Antibody substitutions against a C_GCAxxG_C_C family protein

How can an antibody grip a mostly helical surface crowded with charged and amide side chains? Water already solvates these groups well, so a binder that covers them must offer substitute partners while fitting the hydrophobic residues scattered among them. That is the problem posed by this site on a C_GCAxxG_C_C family protein from Bacillota.

Target sequence: MKKAVDFHREGYNCAESIIKSANEKFNLDIPVNLGSAFGGGMAVGSTCGAITAAAVVLGYLKGRKDSSERNEARAPMKEIMKAVKENYNTDNCLVLKRNGVSCDEIINFVDDLLNEVNK

Starting antibody Fv: VH: QVQLVQSGAEVKKPGSSVKVSCKASGYTFTLSRLSWVRQAPGQGLEYLGIIRTIRGTTNYNEKFKGRVTITADKSTSTAYMELSSLRSEDTAVYYCARLRFKSPDDPDGEDVWGQGTMVTVSS VL: DVVMTQSPLSLPVTLGQPASISCRSSQSLTELLGKTFLYWFQQRPGQSPRRLIYKASYRESGVPDRFSGSGSGTDFTLKISRVEAEDVGVYYCMQSLVLPLTFGQGTKLEIK

Co-folded model of the target and the binder:
């Protein structure tokens, strides 16, 4: 089974890589192109694409279809955001890179976080 | 309640190694990194390293030149710090700590420190 | 490594009087998005350290409002508006912007 970093090495961006990994390991069919615009911190060095893709995956798994429903994706997403900030100080793509956090490192980190919060 | 409970005091000879444990409870061990800090008697705080427990990745203070090894066991929620080639100047209280990210827009949680482990290196 | 320099290292204070501790870093602790990664810790005699101030100026829960932090860039100050007996201990600044984490030398506050 390919890991998210394997897809990244094939040329998918960070977000696409997370979505492809989630599709295989969780047996999902999320359209991978939903991740394309998140690359490069949404093209402007904002929030890391691996993290925004985690939000896409959690929305697919636990999101709501109607505004009257409880949003079950919020709690696991908060856990991911806290873990990222706790381990790396920031969720920002440019700051992570300046601090020496490789794309592969953050992809692996977020990919494993998805396993933890989806248990 | 979040706790970090460390192993007991140790007396070691120069040239030996010490391994201090830090057992975490009250939070999801894999979601926070753990820091190791020491304090020699009457001295200040000194960083040894951190471990990001989800994958076991580490960063070490280069002062120790590979004498420090930090590991984690997810199944027991326990981190370990091993210091090798001990010298008398390594006599210190060794702390593990969860130094939590905090900001005004994310004010959850406080730092948690272990009780400290006294390591005495003497011949 | 970012060097953190505190002054004074010893601070005798009369009860009820103000105290001020300076911390200087060898590089800016304010990152690209404006967050400042400077923290103040208090260590009472015989205890583990505890965080008092995060992000240069924000008090931790349960820290009395007589404690305040200020500063940005490379120059930071911890102030105690009225020193109480329970404030005895050693105070450390710490930066967490880059690894390794680095501490100031500590300031020992004593009642004279």

All structures here are computed, and each outcome reflects a prediction about the interface rather than a measured affinity. The prefixes H: and L: mark the antibody's heavy and light chains, and residues without a prefix belong to the target. Numbering runs sequentially along each chain. Each round alters the current lead, the best design so far, and is compared with it.

Round 1. What does L:Ser96Ile do in CDR-L3? Prediction: The variant ranks about the same, and the starting design remains the current lead. Both residues hydrogen-bond to Asn89 through their backbone, which may explain why the side chain can change. Elsewhere, L:Glu31 gains contact with Val95 while L:Leu32 loses contact with Arg98.

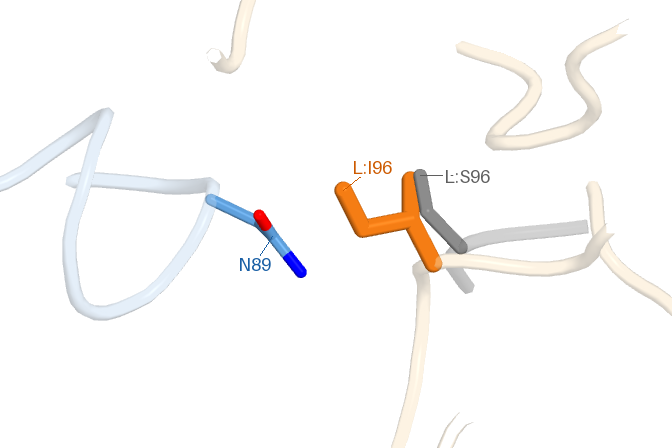
L:Ser96Ile beside Asn89, with the old side chain in gray, the new one in orange and target residues in blue. Dashes in these pictures mark polar contacts in a single prediction; the text counts only contacts that most of the models share.

Round 2. How does H:Arg33Ser fare in CDR-H1? Prediction: It is predicted to bind far worse. The arginine lies against Asn87 and hydrogen-bonds to its backbone, whereas the serine variant cannot be placed reliably on the target. Serine is probably too short to reach that backbone.

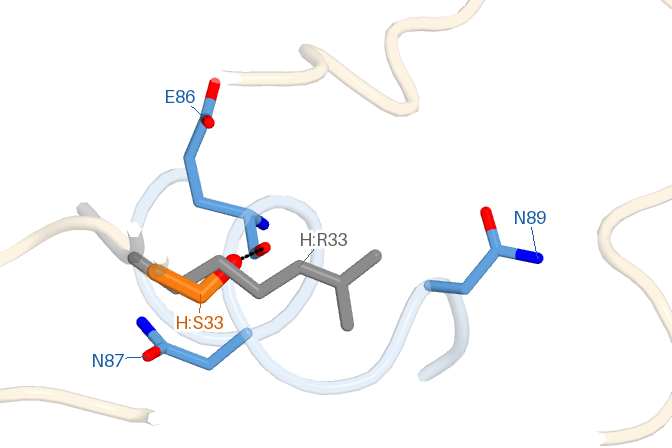
H:Arg33Ser with Glu86, Asn87 and Asn89.

Round 3. What follows from moving a methyl branch in CDR-H2 with H:Ile54Leu? Prediction: Predicted affinity is far higher, and this variant becomes the current lead. Leucine keeps isoleucine's contacts with Phe109, Asp112 and Glu116 and also reaches Leu113. Branching farther from the backbone seems to suit the hydrophobic patch on this helix. In the light chain, L:Leu32 gains contact with Val95.

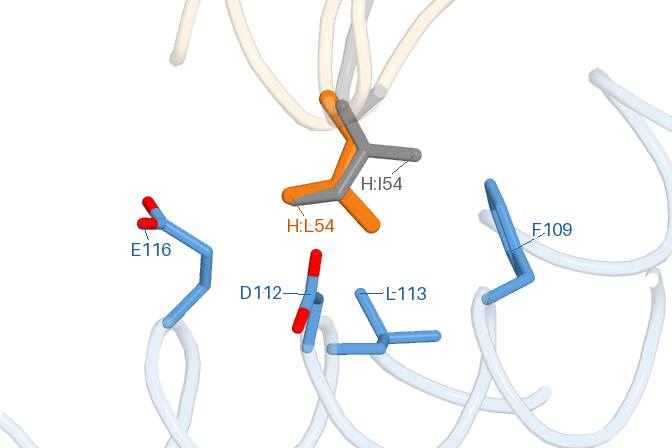
H:Ile54Leu with Phe109, Asp112, Leu113 and Glu116.

Round 4. What is the combined effect of H:Thr28Arg/H:Phe101Tyr/L:Glu31Asp? Prediction: The set is predicted to improve binding, and all three substitutions are carried forward. In CDR-H1, H:Thr28 has no stable partner, but arginine forms salt bridges with Glu79 and Glu116 and hydrogen-bonds to the Glu116 backbone. In CDR-H3, H:Tyr101 retains the packing against Lys85, Glu86 and Asn89, and its backbone now bonds to Lys82 and Glu86. Either acid at L:31 only grazes Val95. The new charge pairing is a plausible cause, though no substitution is tested alone.

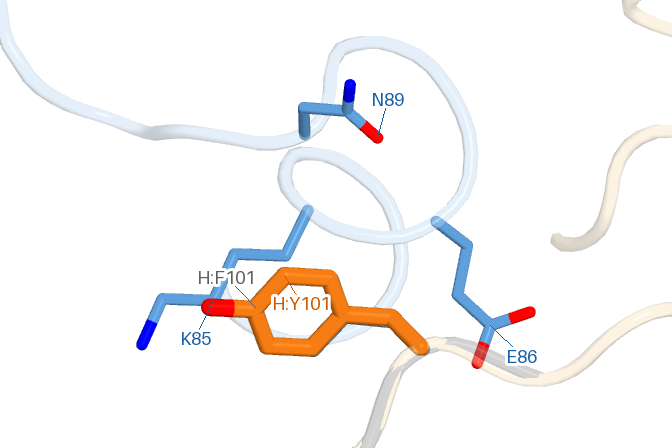
H:Phe101Tyr with Lys85, Glu86 and Asn89.

Round 5. Where does H:Arg55Thr, in CDR-H2, rank? Prediction: It ranks about level with the current lead and is not kept. Arginine contacts Asn108, Phe109 and Asp112, forming a salt bridge with the last. Threonine still rests against Phe109 and Asp112, and L:Leu32 picks up Leu94. The salt bridge appears dispensable, perhaps because water serves the acid nearly as well.

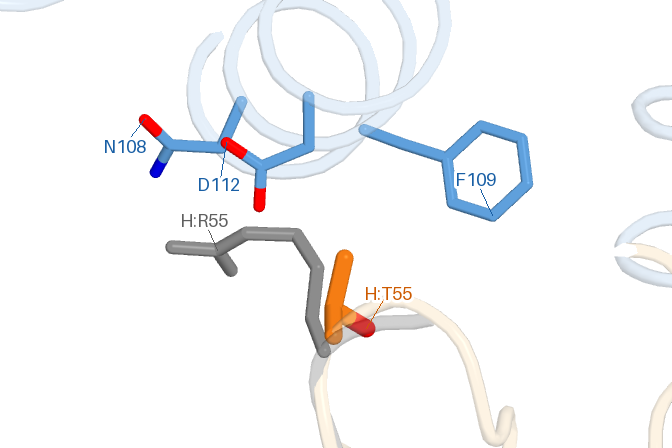
H:Arg55Thr with Asn108, Phe109 and Asp112.

Round 6. What happens with H:Leu99Ser in CDR-H3? Prediction: The substitution is predicted to be strongly deleterious. The leucine makes no consistent contact with the target, yet the serine variant has no dependable binding mode. Contacts do not explain this result, although leucine might support the loop's shape from within.

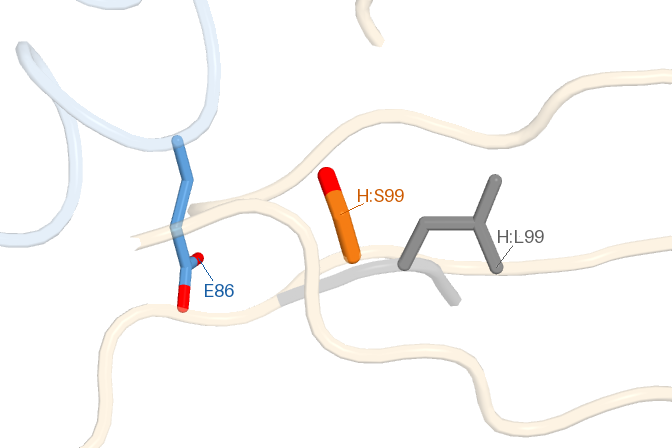
H:Leu99Ser with Glu86.

Round 7. How does the interface respond to H:Ser32Tyr/H:Arg33Glu/H:Leu54Tyr/H:Asp106Leu? Prediction: Predicted affinity is far lower. In the current lead, H:Ser32 hydrogen-bonds to Glu86, H:Arg33 bonds to the Asn87 backbone, H:Leu54 fits against the Phe109 and Leu113 patch, and H:Asp106 pairs with Lys82. The variant's placement is too uncertain to assign new contacts. Losing H:Arg33 could suffice, as in round 2, but the bulky rings and the lost acid may also contribute.

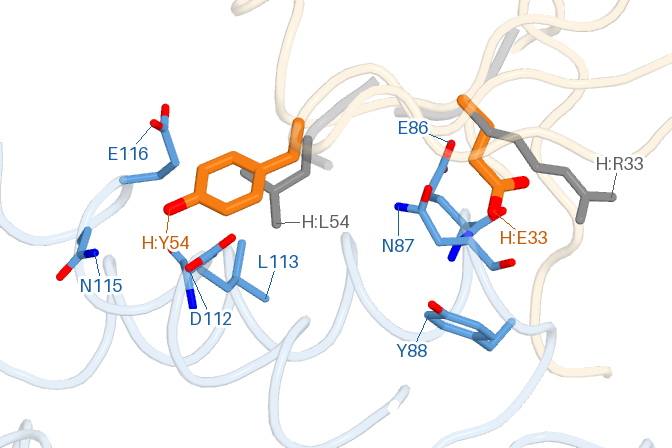
H:Leu54Tyr/H:Arg33Glu laid onto the earlier design's pose, with target residues including Glu86, Asn87, Leu113 and Glu116.

Round 8. What does a larger ring do in H:Tyr101Trp? Prediction: It is predicted to be neutral, so tyrosine stays. Tryptophan covers the same Lys85, Glu86 and Asn89 surface. Its backbone keeps the hydrogen bond to Lys82 but loses the one to Glu86, while its side chain bonds to the Asn89 backbone. This surface seems to accommodate either ring.

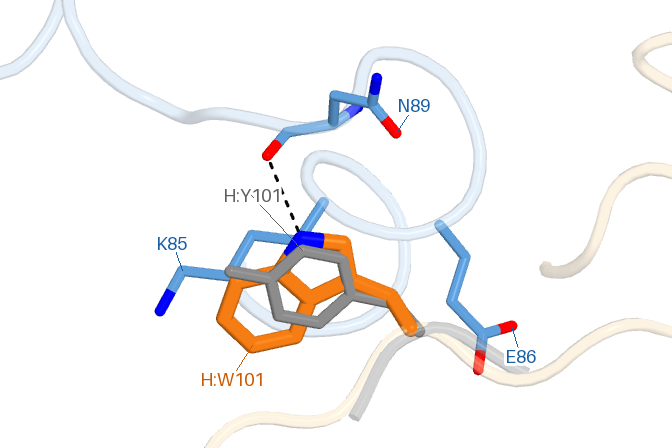
H:Tyr101Trp with Lys85, Glu86 and Asn89.

Round 9. How does H:Arg33Gly/H:Tyr101Asn/H:Asp106Glu/H:Asp108Leu compare with the current lead? Prediction: It ranks far worse. H:Gly33 scarcely reaches Asn87. H:Asn101 bonds to the backbones of Lys85 and Asn89 but packs only against Lys85. H:Glu106 loses the salt bridge to Lys82 despite keeping the charge, and H:Leu108 leans on that lysine in place of a backbone hydrogen bond. L:Leu32 also leaves Arg98, and L:Leu33 leaves Val95. The cost cannot be assigned to any one substitution.

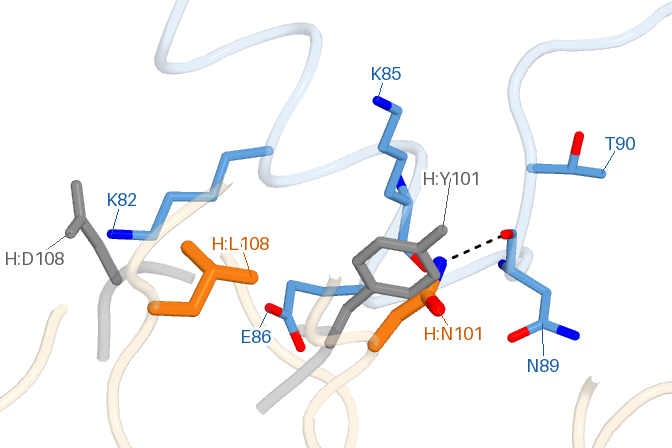
H:Tyr101Asn/H:Asp108Leu with Lys82, Lys85, Glu86, Asn89 and Thr90.

Round 10. What comes of changing both chains with H:Arg100Leu/H:Asp106Ser/L:Leu32Phe/L:Leu97His? Prediction: The set is predicted to impair binding severely. The salt bridges from H:Arg100 to Glu86 and from H:Asp106 to Lys82 disappear, and L:Phe32 fails to reproduce leucine's packing against Val95 and Arg98. The antibody shifts, leaving H:Leu100 brushing Asn99 and L:His97 brushing Arg98, while the backbones of H:Tyr101 and H:Asp108 release Lys82. Lost charge pairing and altered shape may act together.

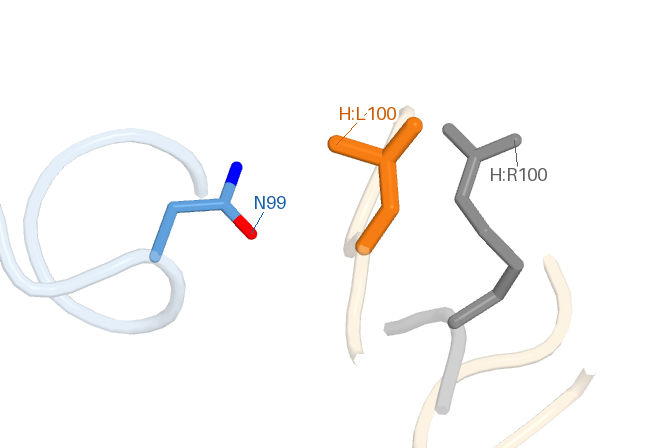
H:Arg100Leu with Asn99, the old binder laid onto the new pose.

Round 11. What is the effect of H:Ser32His in CDR-H1? Prediction: This variant is predicted to bind far worse. Serine hydrogen-bonds to Glu86, and with histidine no trustworthy arrangement of the complex emerges. Since histidine can also form hydrogen bonds, its bulk is the likelier difficulty.

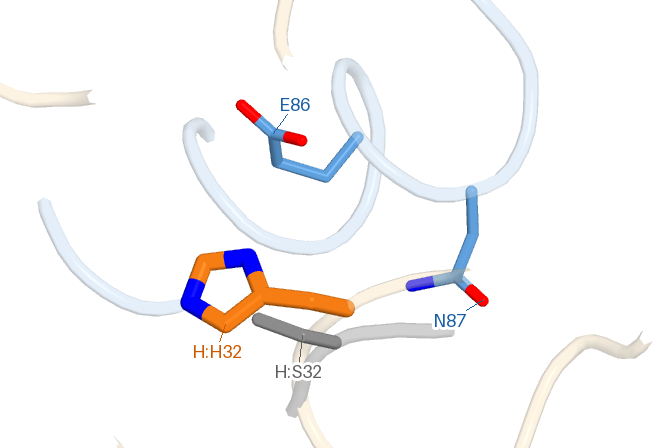
H:Ser32His with Glu86 and Asn87.

Round 12. How does H:Arg28Leu/H:Arg33Ser/H:Arg52Leu/H:Tyr101Phe fare? Prediction: Its predicted affinity is far lower. H:Leu28 gives up Glu79 and Glu116, and H:Ser33 only skims Glu86 and Asn87. H:Leu52 still lies against Asn87 and Tyr88 but lacks arginine's bond to the Asn87 backbone and its salt bridge with Glu105. H:Phe101 retains packing only with Glu86. The substitution at H:33 is strongly unfavorable alone, so the set says little about the others.

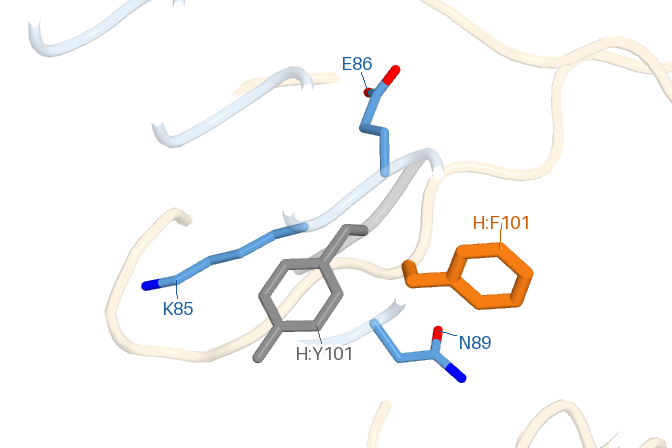
H:Tyr101Phe with Lys85, Glu86 and Asn89.

Round 13. What does H:Arg52Tyr do in CDR-H2? Prediction: It is predicted to be highly deleterious. Tyrosine contacts Asn87 but loses the hydrogen bond to its backbone, the packing against Tyr88 and the pairing with Glu105. Nearby, H:Arg55 stops packing against Asp112, while H:Arg33 gains a bond to the Glu86 backbone. The rigid ring may fit poorly here, giving up arginine's contacts without supplying useful packing in return.

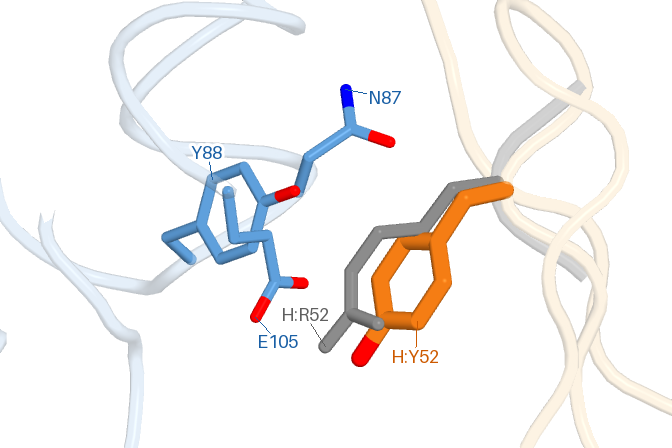
H:Arg52Tyr with Asn87, Tyr88 and Glu105.

Round 14. Where does H:Thr30Val/H:Asp108Tyr/L:Ser96Asn/L:Leu97Ala rank? Prediction: It ranks better and becomes the current lead. L:Asn96 keeps the backbone hydrogen bond to Asn89 and adds one from its side chain, as amides readily pair. H:Val30 stays against Glu116 without threonine's hydrogen bond, H:Tyr108 loses the bond to Lys82, and L:Ala97 grazes Asn99 instead of Asn89. Elsewhere, L:Asp31 settles against Val95 and L:Leu32 against Leu94, while the bonds from H:Ser32 to Glu86 and from H:Tyr101 to Lys82 vanish. Closer light-chain contact may outweigh these losses, but no single substitution can be credited.

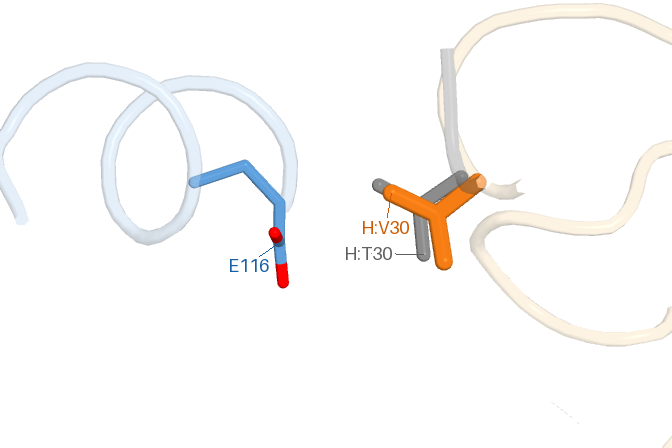
H:Thr30Val with Glu116.

Round 15. What follows from H:Leu31Asp in CDR-H1? Prediction: The substitution is predicted to impair binding greatly. Leucine rests against Glu79 and Ala83, with its backbone bonded to Asn87, whereas the aspartate variant has no well-defined position on the target. Aspartate probably both removes nonpolar packing and brings a repelling charge near Glu79.

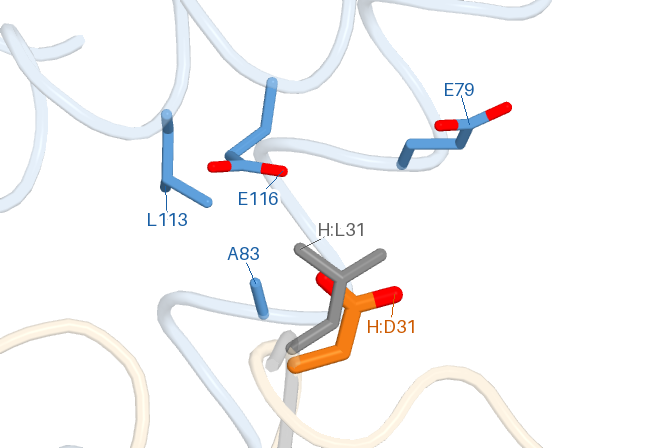
H:Leu31Asp with Glu79, Ala83, Leu113 and Glu116.

Round 16. What is the net effect of H:Val30Ala/H:Arg52Ile/H:Arg55Thr/H:Arg100Gly? Prediction: Predicted affinity is about unchanged, and the current lead stays. The salt bridges to Glu105, Asp112 and Glu86 are lost, and H:Ala30 and H:Gly100 make only glancing contact with Glu116 and Glu86, respectively. However, H:Ile52 fits against Asn87, Tyr88 and Phe109, and H:Thr55 against Phe109 and Asp112. H:Ser32 regains its bond to Glu86, the H:Arg33 backbone bonds to Asn87, and H:Thr57 meets Glu105, though L:Asp31 leaves Val95. New packing and hydrogen bonds appear to compensate for the missing charges.

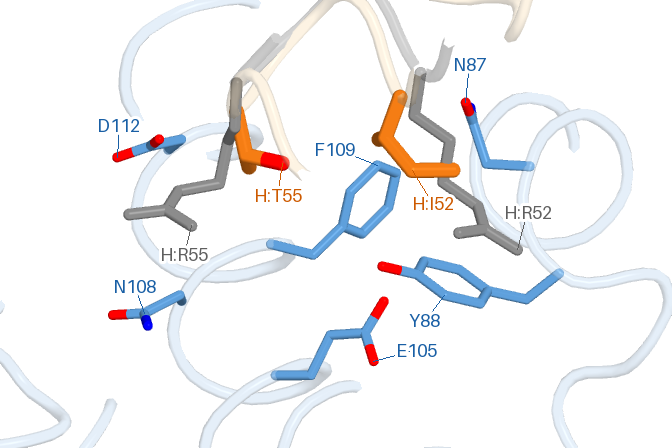
H:Arg52Ile/H:Arg55Thr with Asn87, Tyr88, Glu105, Asn108, Phe109 and Asp112.

Round 17. How does H:Tyr101Arg fare in CDR-H3? Prediction: It ranks far worse. Tyrosine spans Lys85, Glu86 and Asn89, but arginine keeps only Asn89. H:Arg100 no longer sits near the like-charged Lys82, yet any relief seems insufficient. A flexible cation is probably a poor replacement for a broad ring, especially beside Lys85.

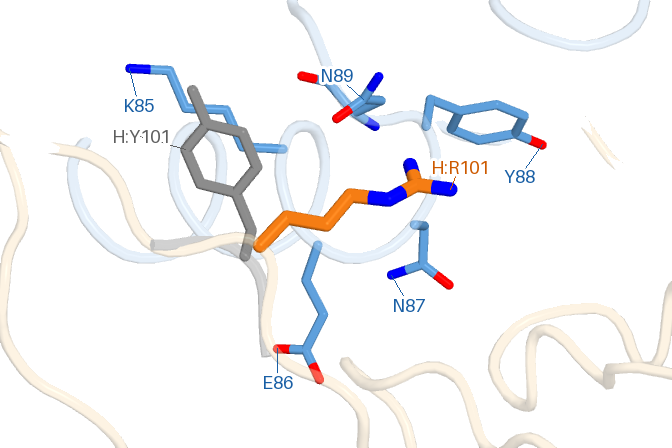
H:Tyr101Arg with Lys85, Glu86, Asn87, Tyr88 and Asn89.

The best design overall is the one from round 14, which is predicted to bind far better than the start. It combines H:Ile54Leu, H:Thr28Arg/H:Phe101Tyr/L:Glu31Asp and H:Thr30Val/H:Asp108Tyr/L:Ser96Asn/L:Leu97Ala, and its interface is modelled with confidence.

Final antibody Fv: VH: QVQLVQSGAEVKKPGSSVKVSCKASGYRFVLSRLSWVRQAPGQGLEYLGIIRTLRGTTNYNEKFKGRVTITADKSTSTAYMELSSLRSEDTAVYYCARLRYKSPDDPYGEDVWGQGTMVTVSS VL: DVVMTQSPLSLPVTLGQPASISCRSSQSLTDLLGKTFLYWFQQRPGQSPRRLIYKASYRESGVPDRFSGSGSGTDFTLKISRVEAEDVGVYYCMQNAVLPLTFGQGTKLEIK

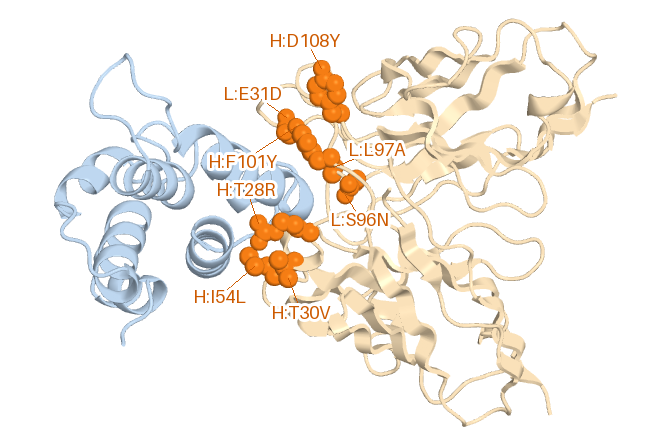
The whole final complex, with the target in pale blue, the binder in pale orange and side chains that differ from the start as orange spheres.

What, then, does this target want from a binder? Around Glu86 and Asn87, the predictions favor a nonpolar leucine at H:31, a small serine at H:32 and an arginine at H:33 that reaches the target's backbone. They also favor an aromatic ring at H:101, either tyrosine or tryptophan, across Lys85, Glu86 and Asn89. Against Phe109 and Leu113, leucine at H:54 gives the only predicted gain traced to a single substitution. Arginine at H:28, paired with Glu79 and Glu116, and asparagine at L:96, bonded to Asn89, are favored as members of their sets.

Not every salt bridge appears necessary. Threonine serves about as well as arginine at H:55, and the arginines at H:52 and H:100 can be replaced in a combination that puts isoleucine against Tyr88 and Phe109. The predictions argue against shortening H:Arg33 and against aspartate at H:31, histidine at H:32, tyrosine at H:52 or arginine at H:101. They also favor keeping leucine rather than serine at H:99, even though it has no regular partner on the target.